# Mutating a minibinder against a UspA domain protein

The target is a UspA domain-containing protein from a Clostridiaceae bacterium.

Target sequence: MKTRKQERKKTVLVWVTNPDACQSIVSAGRKLADDNKVELVIVSIQGSIKGDWNNRASDLKKLSEAAKSADAELTVVYSDDMYEAAHDTIKRFKPMIMVTGLPGNLGAGSFLEQIMNMAPGVPIYSVDMKENMKRLDTISLRIS

Starting binder: QNVSVKVKIEVKDKNGNSLTIEFREGNVPASEAEKEKAKLLYFILDLAELYLDEDDGDEDAKEFLKEIKKELRELLKELQ

In silico complex, binder last:
Amino acid sequence: MKTRKQERKKTVLVWVTNPDACQSIVSAGRKLADDNKVELVIVSIQGSIKGDWNNRASDLKKLSEAAKSADAELTVVYSDDMYEAAHDTIKRFKPMIMVTGLPGNLGAGSFLEQIMNMAPGVPIYSVDMKENMKRLDTISLRIS
Amino acid sequence: QNVSVKVKIEVKDKNGNSLTIEFREGNVPASEAEKEKAKLLYFILDLAELYLDEDDGDEDAKEFLKEIKKELRELLKELQ
Repeated sequence: MKTRKQERKKTVLVWVTNPDACQSIVSAGRKLADDNKVELVIVSIQGSIKGDWNNRASDLKKLSEAAKSADAELTVVYSDDMYEAAHDTIKRFKPMIMVTGLPGNLGAGSFLEQIMNMAPGVPIYSVDMKENMKRLDTISLRIS
Repeated sequence: QNVSVKVKIEVKDKNGNSLTIEFREGNVPASEAEKEKAKLLYFILDLAELYLDEDDGDEDAKEFLKEIKKELRELLKELQ
């Protein structure tokens, strides 16, 4: 059996849907990546790039500052098909763990359900503002 | 017939921090795909320039972006 170096290109992937409230989520992701000795990647999937350049630039700055503070690679995707973009992102980064904020603070509960369906074997954790982590499931998202 | 258009850039600042920006549009008429790609590349370069402006200015990166924007402007004229 060959070495598993290709299979060991796993990551901790942090989904940031709200750039204004991402520091605690990113910090928790950095700790998880360190504990598991894997890379930390931060991904933000935004909607299609239609006229709102000031907000897009401001959001990019906030995401960049959070990624730099956590020594993490940042990817921002502007897409008119956010589910396709998320699916491709998961395939590219091969996350062993995914991290997100609280569902009520995410702004996109249906997006998070789709992420869970795309990667059913990958645990997803929500992180509150105190950096407490809770594993998500479909029932928890619906109750929130 | 509709096609998917994707453009992507990877940028590093002077401290080695890495940013990847990607644009994806999945419902572009095939006859407009080249023009749409050029528009998206122009937008991606504007965002990358903003990302780089926060440091002391990476002069090589800024010159690179300026040169590519010049080429895209010429391409967009040709596609009109």

Every structure and outcome here is a prediction from a modeled interface, not a measurement.

## 1. N17Y, T20S, R24H, E25W

All four mutations sit on the binder's second strand. N17 rests against target K68, and T20 pairs through its backbone with target L74 and V76. R24 forms a salt bridge with target D88, while E25 hydrogen-bonds to target S48.

The mutant is predicted to bind more weakly, so the starting design remains the incumbent. The pose shifts, and although S20 preserves the pairing, H24 drops the salt bridge and W25 trades the hydrogen bond for contact with target K50. Those polar losses may be the cost.

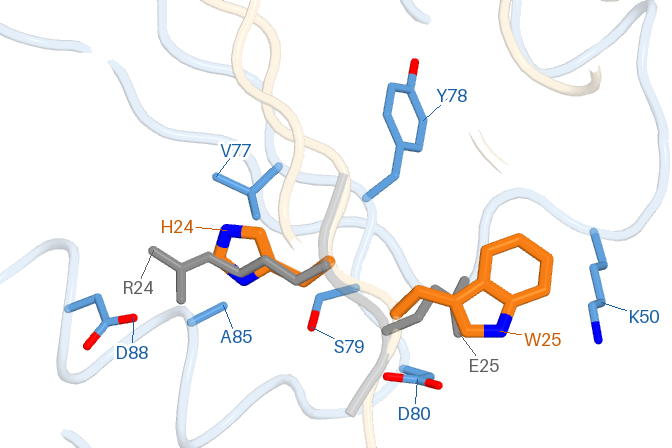
R24H and E25W near target K50, D80 and D88, with old side chains gray, new ones orange and target residues blue. In every panel, a dashed line is a polar contact in that particular model; the description keeps to bonds found in a majority of the models.

## 2. E22A

Binder E22 lies mid-strand, making backbone hydrogen bonds to target V76 and Y78 and touching V77.

Predicted affinity is essentially unchanged, and the incumbent stays. Alanine keeps all these contacts, suggesting that the glutamate's charge contributes little.

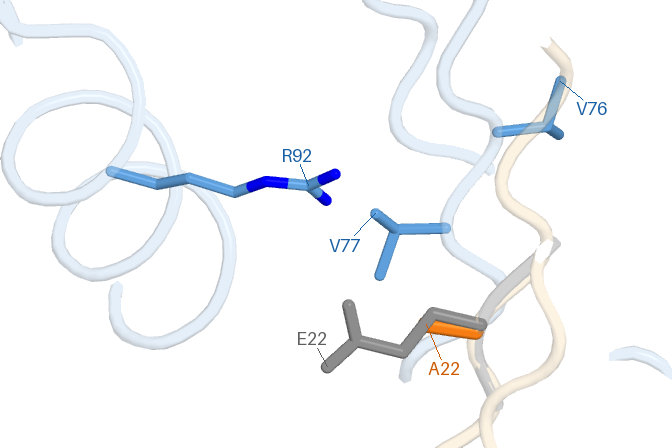
E22A beside target V76, V77 and R92.

## 3. E22I

The same glutamate, next to target V77, now becomes isoleucine.

This is computed to be favorable, and the mutant becomes the incumbent. I22 has the same partners as before. Binder R24 gains a salt bridge to target D80, but it did so with alanine too. More likely, a branched hydrophobic side chain suits both the strand and the neighboring valine.

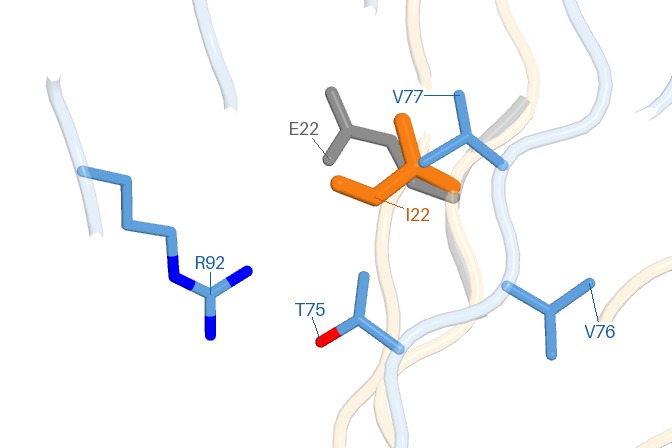
E22I with target T75, V76, V77 and R92.

## 4. T20Y, I21F, E25D, D55W

On the binder strand, T20 lies against target T75, I21 against Y78 and E25 by S48. Loop residue D55 just grazes target K68.

Predicted affinity falls sharply, and the mutant is dropped. No reliable pose emerges. Two new aromatic rings could crowd the paired strands, though no single mutation can be blamed.

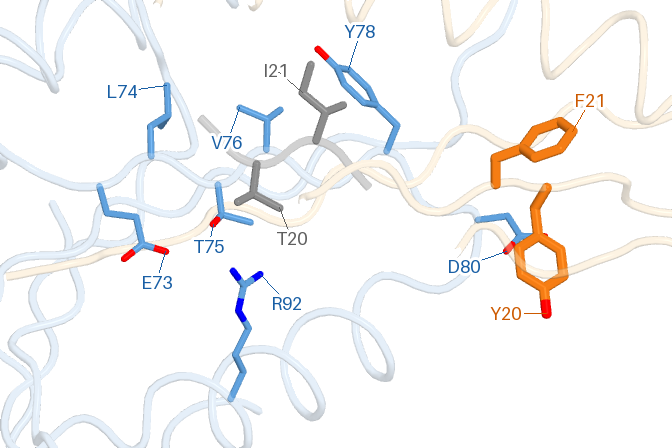
T20Y and I21F overlaid near target L74, T75, V76 and Y78.

## 5. K6I, F43Q, Y51F, K69L

Binder K6 and F43 only brush target D88 and W53, respectively. Y51, on the first helix, contacts target S64 and K68, while K69, on the second, has no lasting partner.

The set is expected to help, and all four mutations carry forward. In a shifted pose, F51 meets target W53, N54 and A57, and binder F23 also reaches W53. Q43 skims target K50, while I6 and L69 make no stable contact. Better burial of the target's tryptophan is a plausible reason, but the credit belongs to the group.

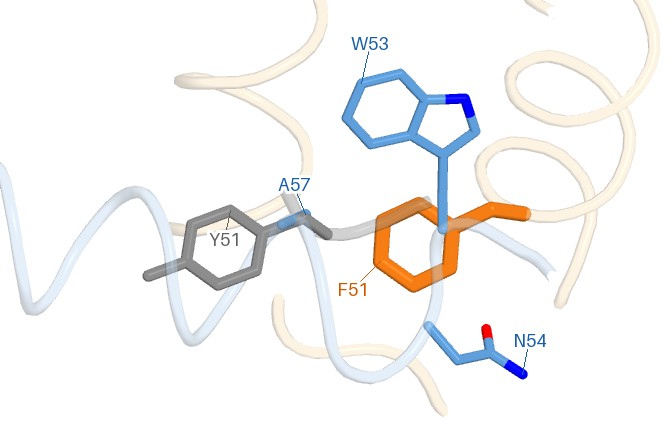
Y51F with target W53, N54 and A57, the old binder overlaid on the new pose.

## 6. L19E, F23I, E54W

Binder L19 nestles against target L60 and L74, and F23 against I49, W53 and Y78. Loop residue E54 hardly reaches target N54.

The mutant comes out far behind in the prediction and is set aside. It has no dependable pose. Putting a charge among leucines and removing an aromatic ring probably both disrupt the hydrophobic face.

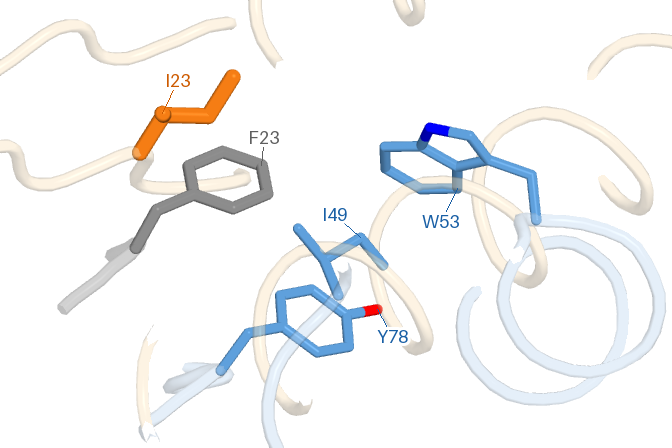
F23I overlaid beside target I49, W53 and Y78.

## 7. E25Y, A61T, L65V

Binder E25 hydrogen-bonds to target S48, though it sits near the like-charged D80. On the second helix, A61 touches target A57 and S58, and L65 touches W53.

These changes are computed to be unfavorable, and the incumbent holds. Y25 lies against target K50 and D80 without the hydrogen bond, and T61 meets A57 and K61. Target W53 is barely reached by V65 and loses binder F23 and I44, which may explain the decline.

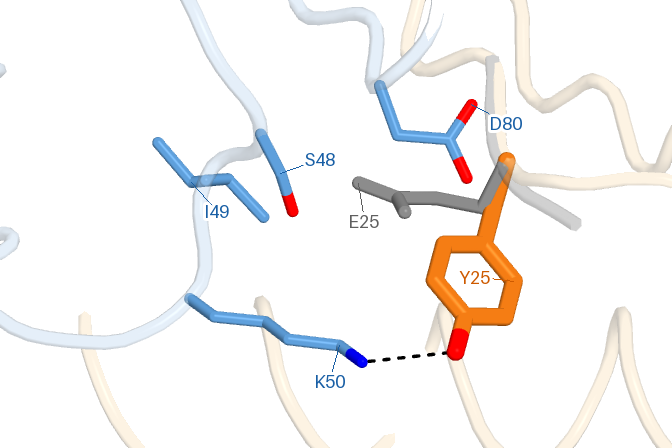
E25Y among target S48, I49, K50 and D80.

## 8. R24E, G26D, L47F, D58N

Binder R24 now forms salt bridges with target E84 and D88, and G26 makes a backbone hydrogen bond to D80. L47 leans on target K50, and D58 grazes S58.

The mutant is predicted to bind much more weakly and goes no further. Its pose is uncertain, but two new carboxylates facing an acidic patch would be expected to repel it.

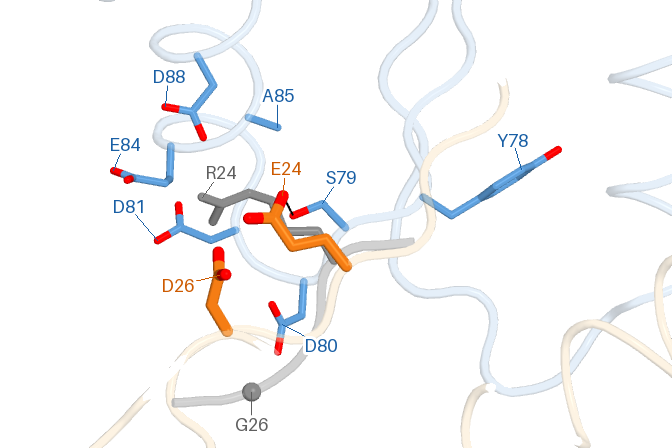
R24E and G26D near target D80, D81, E84 and D88.

## 9. N15A, I22L, I44Y, E54L

Binder I22 sits against target V77. I44, on the first helix, contacts target I49 and W53 and makes a backbone hydrogen bond to the latter. Loop residues N15 and E54 have little or no contact.

Predicted affinity drops steeply, leaving the incumbent in place. With no trustworthy pose, the cause is open. Tyrosine may be too bulky at 44, and leucine favors strands less than isoleucine does.

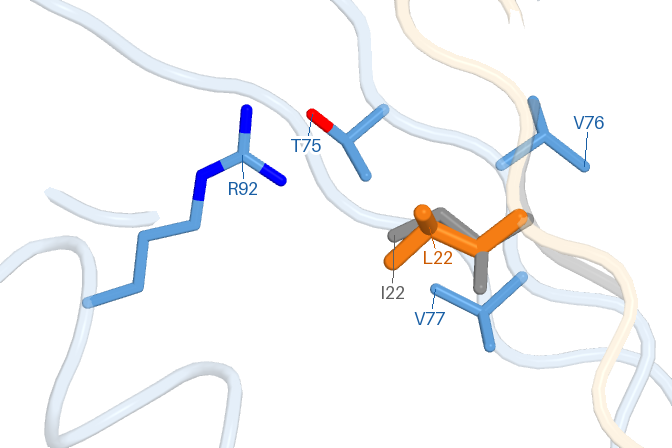
I22L beside target T75, V76, V77 and R92.

## 10. N17T, F51Q, D60N

Binder N17 touches target K68, F51 covers W53, N54 and A57, and D60 lies against K61.

This combination is expected to hurt badly and is not kept. Of its former partners, Q51 retains only target A57, while T17 and N60 scarcely meet the target. Binder F23 also leaves target W53, so losing aromatic packing there is a reasonable suspect.

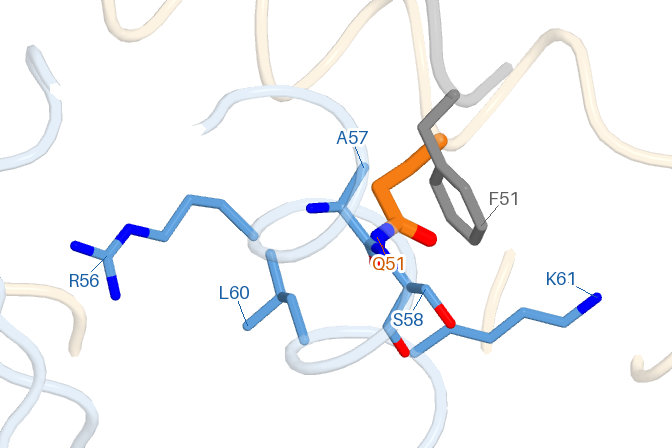
F51Q near target A57, L60 and K61, the old binder overlaid on the new pose.

## 11. R24V

Binder R24 pairs through its backbone with target Y78 and D80, and its side chain reaches E84 and D88.

Alone, this mutation is computed to be strongly unfavorable, so arginine stays. V24 loses both salt bridges and the backbone bond to target D80. A long, positive side chain appears to anchor this end of the strand.

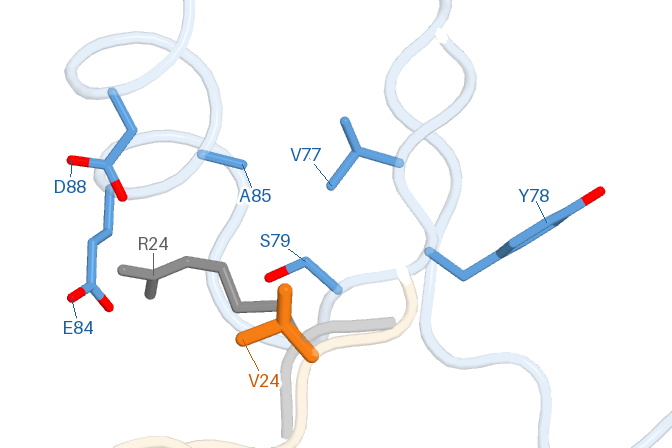
R24V with target Y78, S79, E84 and D88.

## 12. K39L

Binder K39 sits on the first helix and has no consistent contact with the target.

The mutant falls far behind in the prediction and is discarded. L39 makes no steady contact either, and the only loss is between binder F51 and target N54. The contacts do not explain so large an effect.

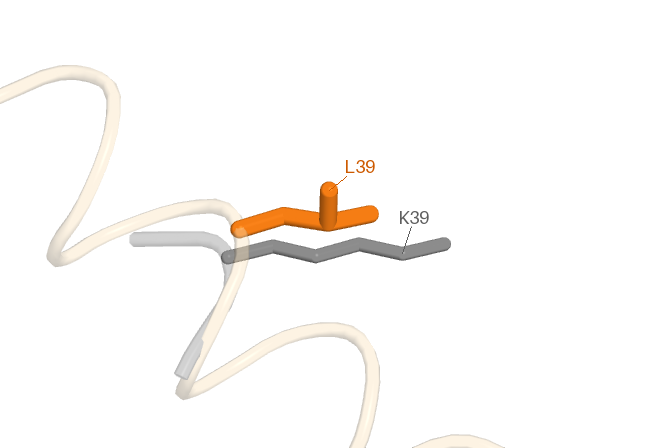
K39L, with no target residue close enough to draw.

## 13. I44D

Binder I44 fits against target I49 and W53, with a backbone hydrogen bond to the tryptophan.

Much weaker binding is predicted, and the incumbent keeps its isoleucine. The mutant has no convincing pose. Aspartate is costly to bury and poor in helices, so this site probably needs a hydrophobic side chain that fits.

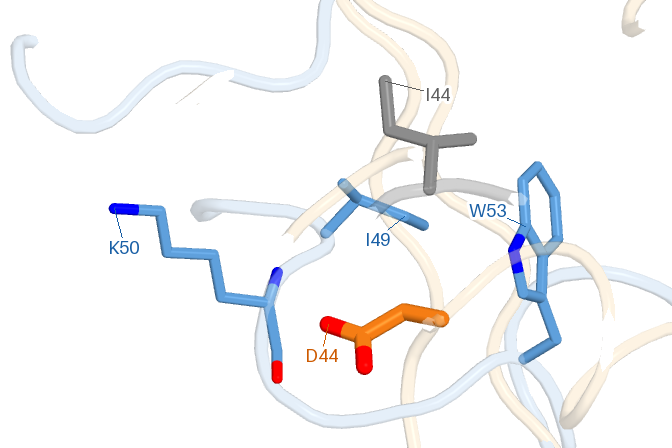
I44D overlaid near target I49, K50 and W53.

## 14. S18V, L47G, R73N

Binder S18 pairs through its backbone with target L74, and L47 rests on target K50. R73, on the second helix, has no regular partner.

The mutant is predicted to bind more tightly and takes over as incumbent. V18 keeps the pairing, G47 lightly touches target G51 and W53, and N73 stays clear. The contacts show no obvious gain. Valine may steady the strand, or glycine may make room for the target's loop.

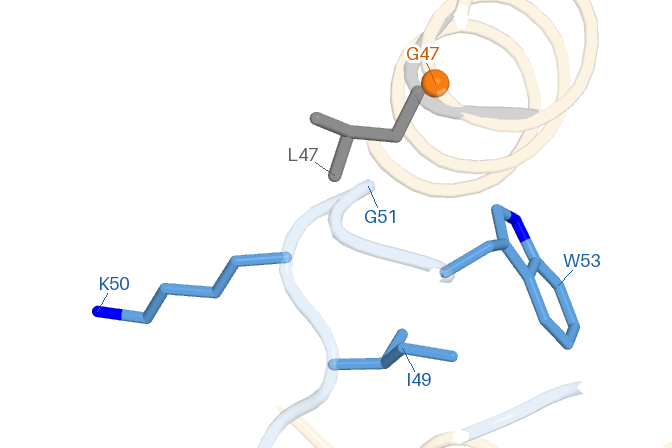
L47G beside target I49, K50, G51 and W53.

## 15. N17H

Binder N17, at the start of the pairing strand, touches target K68.

The prediction comes out about level, and the incumbent is retained. H17 keeps that contact and adds a hydrogen bond to target D71. At the edge of the interface, such a bond may merely replace one with water.

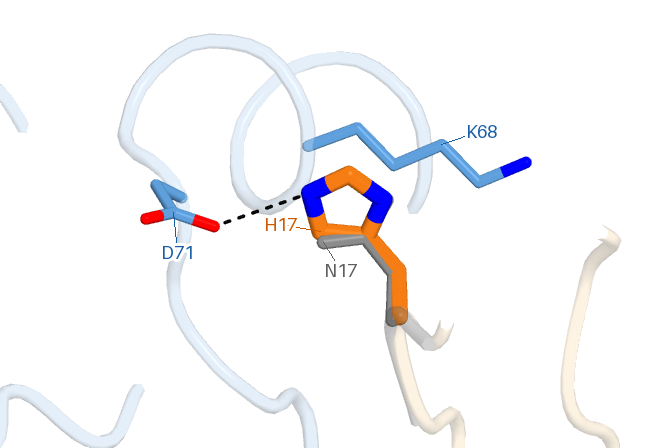
N17H with target K68 and D71.

## 16. N17Q, F23Y, R24I, A61I

Binder N17 contacts target K68, F23 meets I49, W53 and Y78, R24 forms a salt bridge with D88, and A61 touches A57 and S58.

Predicted affinity falls a long way, and the mutant is rejected. The strand slips out of register: Y23 now pairs with target V76 and Y78, and I24 faces I49 and Y78. Q17 loses contact, while I61 adds target K61. Replacing the arginine may have freed the strand to slide.

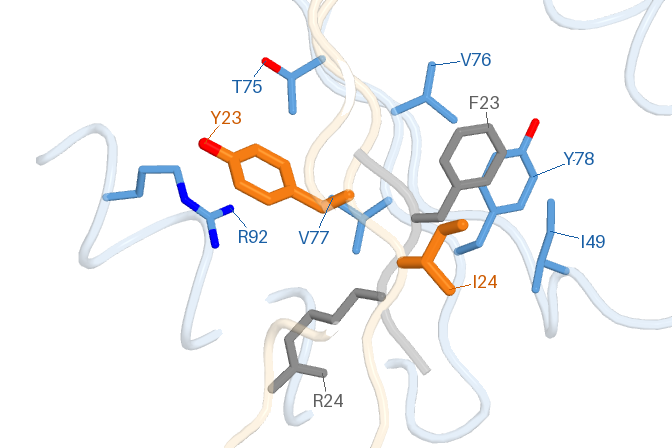
F23Y and R24I near target I49, V76, V77 and Y78, the old binder overlaid on the new pose.

## What the predictions favor

The best design is mutant 14, which carries K6I, S18V, E22I, F43Q, L47G, Y51F, K69L and R73N. It has a confidently modeled interface and is predicted to bind far more tightly than the start.

Final binder: QNVSVIVKIEVKDKNGNVLTIIFREGNVPASEAEKEKAKLLYQILDGAELFLDEDDGDEDAKEFLKEILKELNELLKELQ

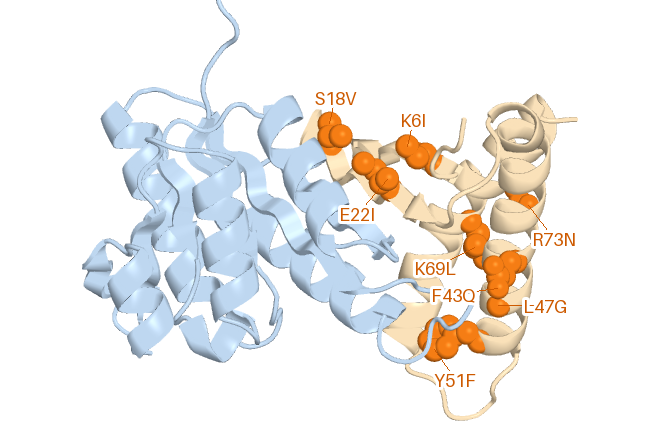
The final complex, with the target pale blue, the binder pale orange and mutated side chains as orange spheres.

The predictions favor a binder strand, residues 18 to 26, that pairs with the target from L74 to D80. Isoleucine suits binder position 22, beside target V77, and arginine suits 24, facing the acidic patch around D88. Glutamate at 25 keeps a hydrogen bond to target S48, and every replacement came in a mutant predicted to be weaker.

The modeled interface also relies on hydrophobic side chains. Binder F23, I44, A48, F51 and L65 surround target W53, while binder L19, F64 and I68 cover target L60. Of these, only I44 was tested alone.

The predictions argue against charge on that hydrophobic face, replacing binder R24 and, more tentatively, adding bulky rings along the strand. They also favor keeping binder K39, even though it makes no steady contact with the target.